# Side-chain swaps in a minibinder for the ferric uptake regulation protein

The target is the ferric uptake regulation protein of Pseudomonadota, an iron-responsive regulator of transcription.

Target sequence: MPEERSELRKAGLKVTHPRLQILKLLEETPQKHMTADEIYRSLMSGGEEIGLATVYRVLNQFESAGLVRKHLFTDAGGTSTQACYELDEGGHHDHMVCEDTGKVIEFYDEQIEKRQEEIAREHGYEIVNHSLVMYVRPIKKA

The site is mostly helical, comprising target residues R19, Y40, L52, A53, T54, Y56, R57, N60, Q61 and S64, together with T81 and Q82 in a strand and K14 and S80 in loops. The binder is an 89-residue miniprotein that faces this surface with helices 2 and 3 and the strand and loops between them.

Starting binder: GAARRARAKRRMRRVYNRFLRRFARLLASGRLNESSARELYADLIEELQRAASEDGGEEVFYAVDDEELAALIDYLGDKAFRLIRRALQ

Structure prediction before any mutation:
């Protein structure tokens, strides 16, 4: 995994087995947003003996180093908030969270972005950063 | 050096004892659940990482690992994980 080793070194992180395996998982997974528990379980099912404490510790290091983004989403029951992690690839996306399944859907809409900028300017501000999360459910078919 | 590592370990053990008190309060009040347990655990790991660091080491310096201190985080985290799991079953 020379590319993962290079990415860790560019981020100022010493190369370790847990860091390589977690970074590889995040790069290879089709699920773009994963909780620490999901990362832990996926590593275990792949035969890795990486503890949950190690997963949290490495994710904190990755977030601090700018390799991942951390998002806080409210679960389907509305009773708890979970941290989800994704690779930080530089782009901006907004999120929908399905209340029924917890599925996270990324989206980008230029008109929404422009309108948010307009609202901020109408109040005398420029947007420095923002996060839009919509909680949604499937449209029922007749 | 050895003195710096010893001070870090003392800070980390104080962090773990604080976790035990927080855990005991949640358990006694009936407020330990999946959500509060996740928050408690995440806070523990973050606080252990901070305690393992020298003053001013919170930025990219989470990445400057002492392997012995990292192993202690993992050990204490594993103990906490098992404790929480037993309480939630």
């Amino acid at each position: 995994m020379p590319e993962e080793r290079s990415e860790l070194r560019k981020a100022g992180l010493k190369v370790t087995h847990p860091r390589l395996q977690i970074l590889k998982l995040l790069e290879e997974t089709p699920q773009k947003h994963m909780t620490a528990d999901e990362i832990y379980r996926s590593l275990m099912s792949g035969g890795e003996e990486i503890g949950l404490a190690t997963v949290y510790r490495v994710l904190n290091q990755f977030e601090s180093a700018g390799l991942v983004r951390k998002h806080l989403f409210t679960d389907a029951g509305g009773t708890s908030t979970q941290a989800c992690y994704e690779l930080d690839e530089g782009g901006h996306h907004d999120h929908m969270v399905c209340e029924d399944t917890g599925k996270v859907i990324e989206f980008y809409d230029e008109q929404i972005e422009k309108r948010q900028e307009e609202i901020a300017r109408e109040h005398g501000y420029e947007i420095v950063n923002h996060s839009l999360v919509m909680y949604v459910r499937p449209i029922k078919k007749a | 050096g050895a003195a710096r590592r010893a001070r870090a370990k003392r800070r980390m053990r104080r962090v773990y004892n604080r976790f035990l008190r927080r855990f005991a309060r949640l358990l006694a009040s009936g407020r330990l659940n999946e959500s509060s347990a996740r928050e408690l655990y995440a806070d523990l790991i973050e606080e252990l990482q901070r305690a393992a660091s020298e003053d001013g080491g919170e930025e990219v310096f989470y990445a400057v690992d002492d392997e012995e201190l990292a192993a202690l985080i993992d050990y204490l985290g594993d103990k906490a994980f098992r404790l929480i799991r037993r309480a939630l079953q």

Every structure and outcome here is computed, and none rests on a binding measurement. Each design applies a few swaps to the working design, the best found up to that point, and is compared with it.

## 1. E59S/V60D

With E59S/V60D, the modelled interface deteriorates. Neither binder loop residue has a lasting contact afterwards, but little was there to lose: E59 had none, and V60 only brushed target S64. The contacts do not explain the decline, and the starting binder remains the working design.

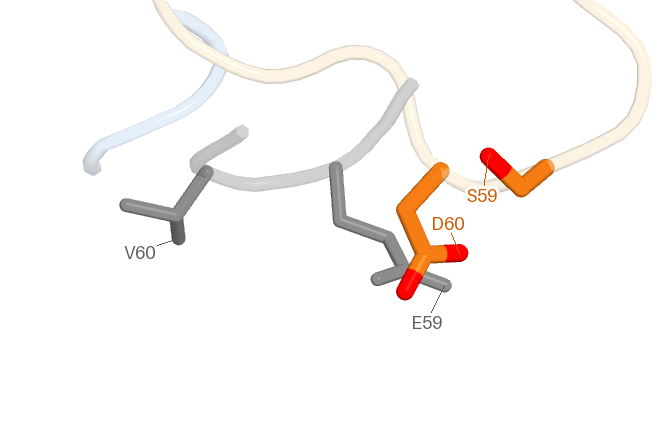
E59S/V60D with the old binder overlaid on the new pose, old side chains gray and new ones orange; target residues, blue in these close-ups, are too distant to appear. The close-ups each come from a single predicted structure, whose polar contacts are dashed; the text follows the consensus of the predictions, so the two can differ.

## 2. S35N/E58V/F81A

S35N/E58V/F81A is much less likely to bind, by the model, which cannot place it reliably. Binder F81 rested against target L52, whereas S35 only grazed target S80 and E58 had no regular partner. Alanine cannot reach as far as a phenyl ring, so lost hydrophobic contact is a plausible, though unisolated, cause.

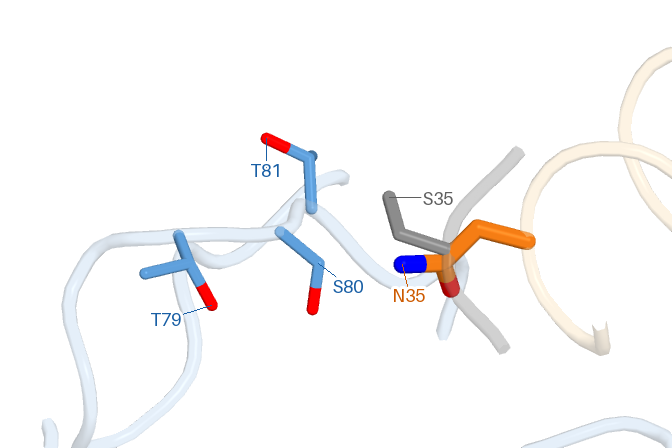
S35N overlaid on the earlier pose, near target T79, S80 and T81.

## 3. E59Q/D65G

E59Q/D65G is predicted to be very harmful, and no dependable pose emerges. Binder D65 formed a salt bridge with target R19, while E59 made no consistent contact. Glycine removes that charge and adds flexibility to the loop, making it the likelier culprit.

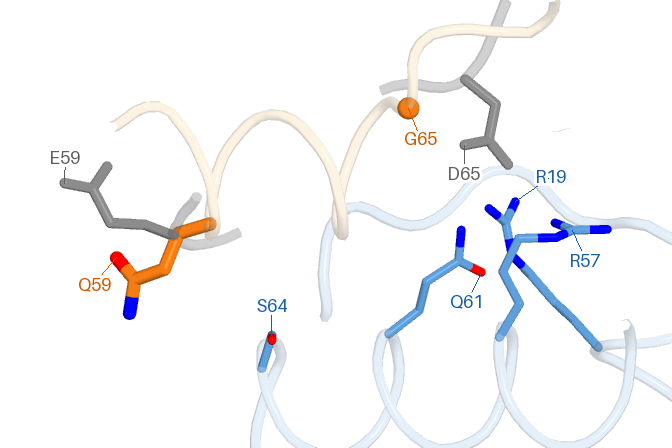
E59Q/D65G with target R19, R57, Q61 and S64.

## 4. R38L/A70L/G77N

R38L/A70L/G77N is a far poorer predicted binder, with an uncertain placement. Binder R38 lay against target Q82, and A70 and G77 just reached target R57 and A53, respectively. Leucine may suit the polar Q82 less well than arginine does, and enlarging two small residues on helix 3 may crowd the interface.

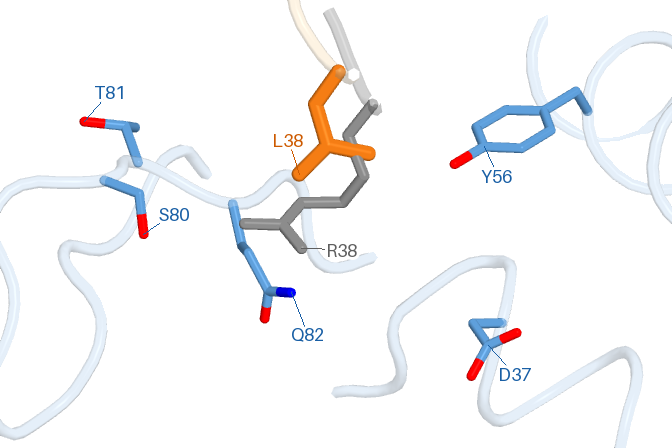
R38L among target D37, Y56, S80, T81 and Q82.

## 5. I45V/Y62S/D74Q

I45V/Y62S/D74Q is expected to hurt badly, leaving the model unsure where the binder sits. Binder I45 nestled against target A53, Y56 and R57, and Y62 met target S64. Binder D74 hydrogen-bonded to target T54 and paired with the charge of R57. Valine shortens a central hydrophobic side chain, serine removes a ring, and neutral glutamine cannot form a salt bridge, so any of the three could contribute.

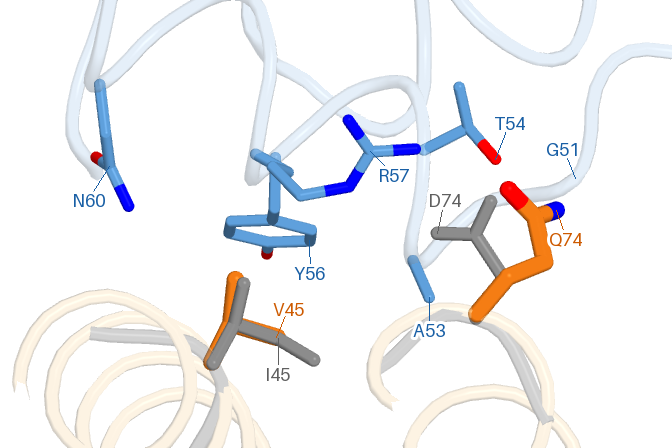
I45V/D74Q overlaid on the earlier pose, near target A53, T54, Y56 and R57.

## 6. E58M/F81T

The modelled interface deteriorates sharply with E58M/F81T, and no pose can be trusted. As in design 2, a small residue replaces the binder ring that covered target L52. This suggests that L52 needs a large nonpolar partner, although both designs also remove binder E58, which could matter without touching the target.

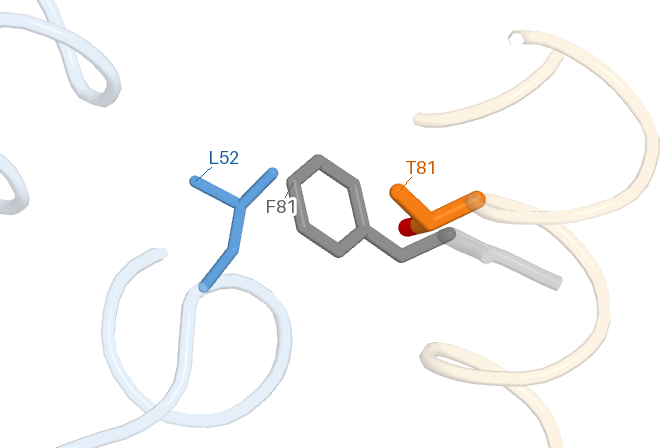
F81T beside target L52.

## 7. E46L/V60S/I73N

By the model, E46L/V60S/I73N is far less likely to bind and has no well-defined position. Binder E46 and V60 only skimmed target N60 and S64, but I73 pressed against target R57. Isoleucine suits the hydrocarbon stem of arginine, and a polar asparagine may cover it poorly.

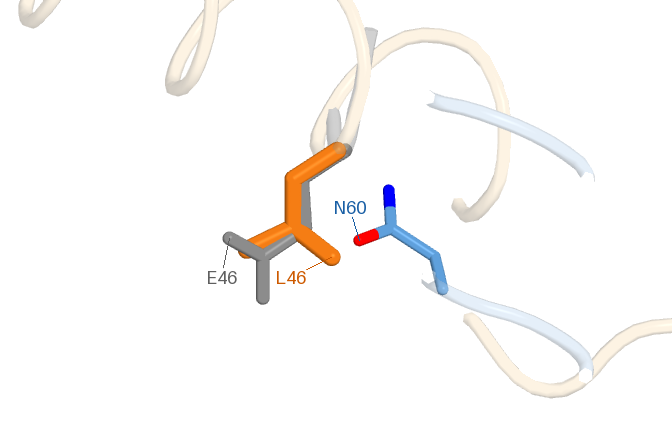
E46L overlaid on the earlier pose, beside target N60.

## 8. Q49M/Y62F/A63P

Q49M/Y62F/A63P is a poorer predicted binder. Methionine at binder position 49 still lies along target R57, but lacks the amide with which glutamine hydrogen-bonded to target N60 and the R57 backbone. Binder F62 loses the contact with target S64, and P63 gains none. The missing hydrogen bonds may explain the decline, though proline could also distort the strand.

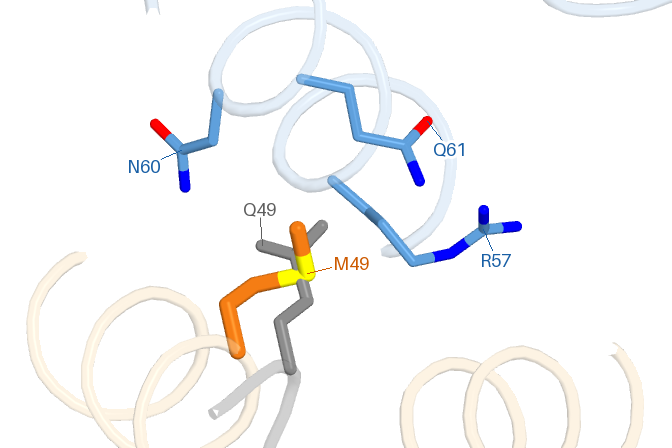
Q49M with target R57, N60 and Q61.

## 9. R38G/Y41M

R38G/Y41M is predicted to do severe harm, and the binder finds no convincing pose. Binder Y41 spread across target L52, A53 and Y56 and hydrogen-bonded to the A53 backbone. Flexible methionine may replace that broad surface poorly, while glycine removes the side chain that met target Q82 and may loosen helix 2.

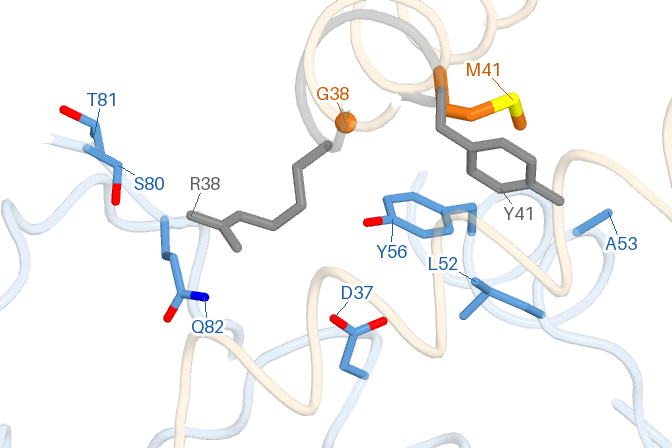
R38G/Y41M overlaid on the earlier pose, near target L52, A53, Y56 and Q82.

## 10. R38S/D74Y

R38S/D74Y is expected to hurt greatly, with the binding position left unresolved. Serine is probably too short to reach target Q82, and a bulky, neutral tyrosine cannot reproduce the salt bridge from binder D74 to target R57. Both positions have changed in earlier unfavorable designs, but never alone.

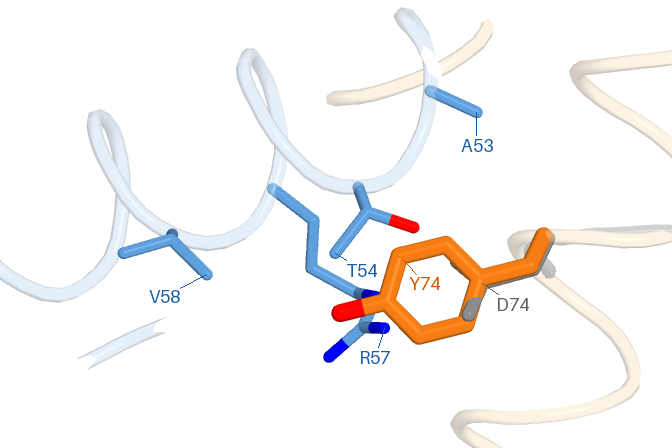
D74Y overlaid on the earlier pose, near target A53, T54, R57 and V58.

## 11. Y62Q/A70S

With Y62Q/A70S, the modelled interface improves. Binder Q62 gives up the tyrosine's steady contact with target S64, and S70 grazes target R57 much as alanine did. The gains appear elsewhere, as binder D65 now lies against target K14 and binder D74 against target T54. A small adjustment in seating may be responsible, but it cannot be assigned to either swap. Both are carried into the working design.

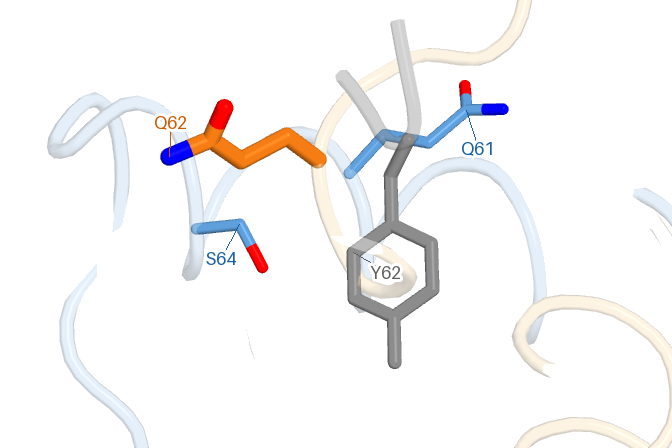
Y62Q with target Q61 and S64.

## 12. A63I/D65E

A63I/D65E is much less likely to bind, by the model, and its placement is unreliable. Binder A63 had no stable contact, whereas D65 touched target K14 and formed the salt bridge to R19. Glutamate keeps the charge but extends it by one carbon. Taken with design 3, this hints that reach matters as well as charge, though the isoleucine could also be responsible.

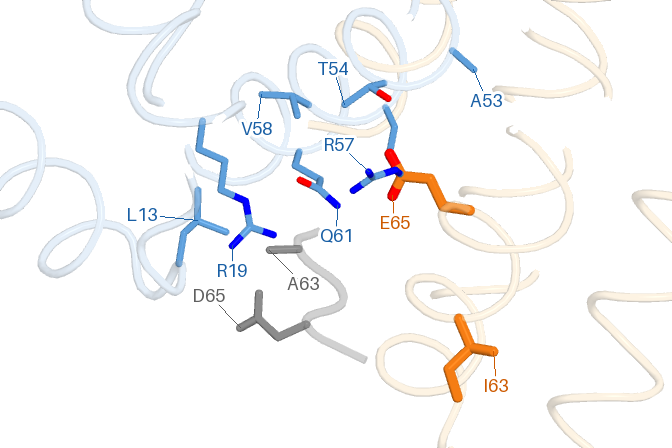
A63I/D65E overlaid on the earlier pose, near target R19, T54, R57 and Q61.

## 13. Y41R/A42D

The modelled interface deteriorates markedly under Y41R/A42D, and no credible pose remains. Binder Y41 covered target L52, A53 and Y56, with A42 also against Y56. Both swaps bring charges to this largely nonpolar patch, where shedding their surrounding water would probably be costly.

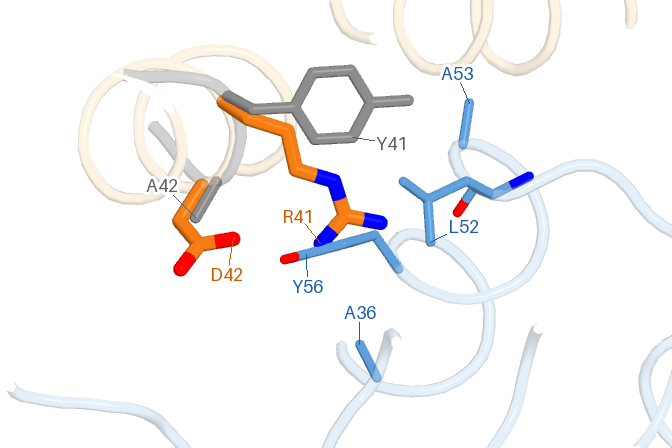
Y41R/A42D overlaid on the earlier pose, near target L52, A53 and Y56.

## 14. Y41F/A63Y/V64S

Y41F/A63Y/V64S is a better predicted binder. Binder F41 keeps the contacts with target L52, A53 and Y56, although the hydrogen bond goes with the hydroxyl. Binder Y63 reaches target N60, Q61 and S64, where alanine had no steady partner, and binder S70 settles against target R57. The binder's new S64 lightly touches target Q61 and loses the valine's faint contact with R19.

The added surface of Y63 is the most visible explanation, but no variant tests it alone. All three swaps join the working design.

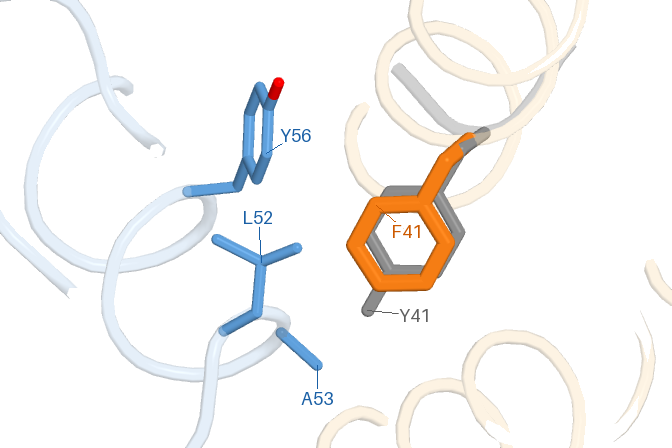
Y41F against target L52, A53 and Y56.

## 15. A42L/E46P

A42L/E46P is predicted to be highly harmful, and the model settles on no clear arrangement. Binder A42 sat against target Y56, where leucine may not fit. Binder E46 scarcely met target N60, but proline at this position removes a backbone hydrogen-bond donor and could kink helix 2.

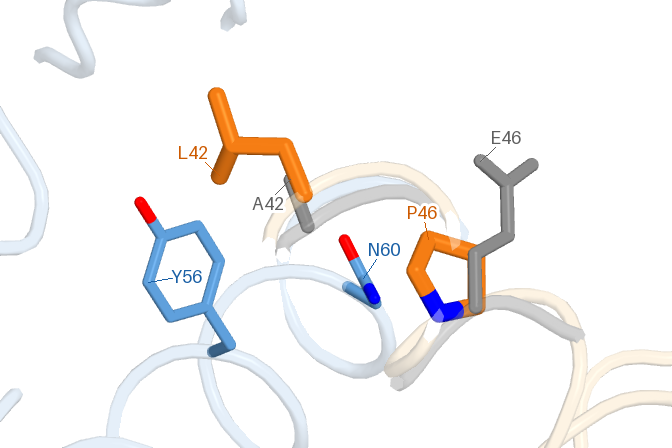
A42L/E46P overlaid on the earlier pose, near target Y56 and N60.

## 16. F41A/Q62L/Y63L

F41A/Q62L/Y63L is expected to hurt. None of the three new binder residues holds a contact, so the ring on target L52, A53 and Y56 and the ring on target N60, Q61 and S64 both go unreplaced at their own positions. Binder F81 picks up target A53 and Y56, which may partly compensate for the absent F41.

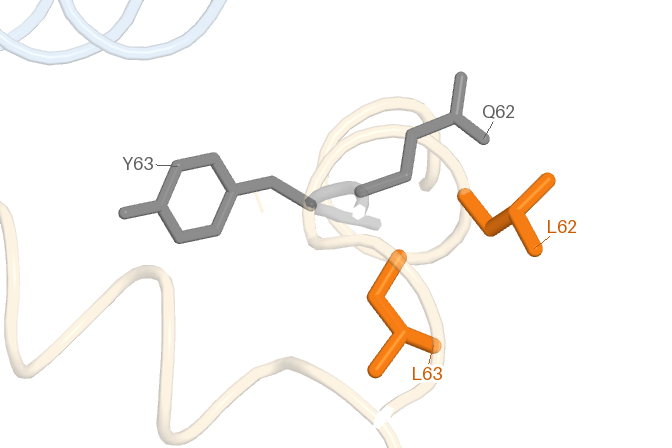
Q62L/Y63L with the old binder overlaid on the new pose and no target residue near enough to draw.

## 17. F41Y/A42D/I73M

F41Y/A42D/I73M yields a far poorer predicted binder whose position is in doubt. Tyrosine was accommodated at binder position 41 earlier, so suspicion falls more on the other swaps. Aspartate again puts a charge beside target Y56, as in design 13, and methionine changes the shape of the side chain supporting target R57.

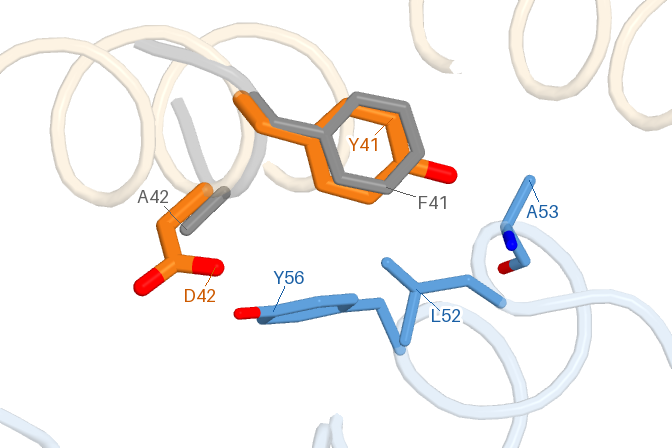
F41Y/A42D overlaid on the earlier pose, near target L52, A53 and Y56.

## 18. F41Y/E46R/D78P

With F41Y/E46R/D78P, the modelled interface deteriorates severely and no firm pose is found. Binder E46 and D78 had only glancing contacts with target N60 and A53, so lost contacts explain little. Proline may disrupt helix 3, and arginine reverses a charge facing a site that already has several basic residues. An effect of the restored tyrosine cannot be excluded.

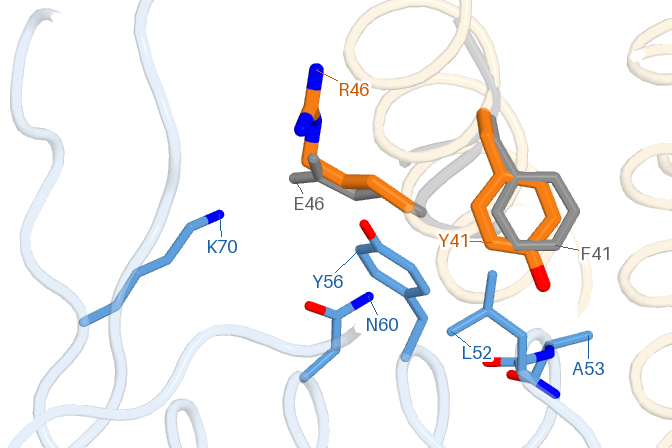
F41Y/E46R overlaid on the earlier pose, near target L52, A53, Y56, N60 and K70.

## The final design and the target's preferences

Design 14 is the best overall, carrying Y41F/Y62Q/A63Y/V64S/A70S relative to the start. It is a far better predicted binder than the starting sequence, and its interface is modelled with confidence.

Final binder: GAARRARAKRRMRRVYNRFLRRFARLLASGRLNESSARELFADLIEELQRAASEDGGEEVFQYSDDEELSALIDYLGDKAFRLIRRALQ

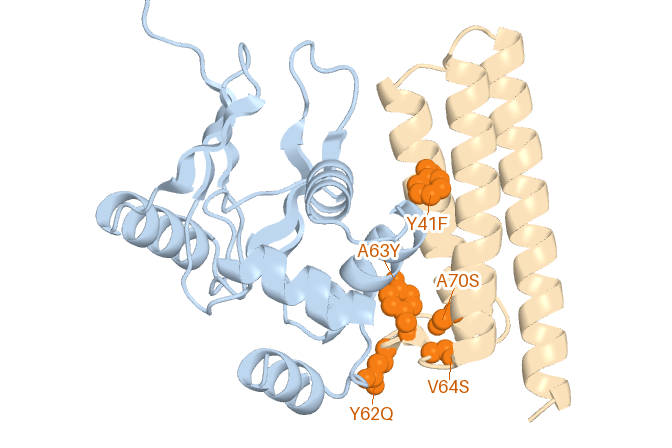
The whole final complex, with the target pale blue, the binder pale orange and side chains that differ from the start as orange spheres.

Because every design combines swaps, the preferences at individual positions are inferences. On target L52, A53 and Y56, the predictions favor a nonpolar cluster from the binder: an aromatic ring at 41, a small alanine at 42, isoleucine at 45 and phenylalanine at 81. Target R57 is best served by binder I45, Q49, S70 and I73 around its side chain and D74 opposite its charge. Polar groups complete this region, with the amide of binder Q49 bonding to target N60 and the R57 backbone, and D74 to target T54.

Toward the edges, the predictions favor tyrosine at binder position 63, lying across target N60, Q61 and S64, and aspartate at 65 for target K14 and R19. Binder R38 meets target Q82, while binder S35 and the backbone of F61 hydrogen-bond to target S80 and S64, respectively. The modelled results argue against shrinking the interface rings, placing charges on the nonpolar patch, replacing aspartate 65 or 74, and introducing proline into the binder's helices or strand.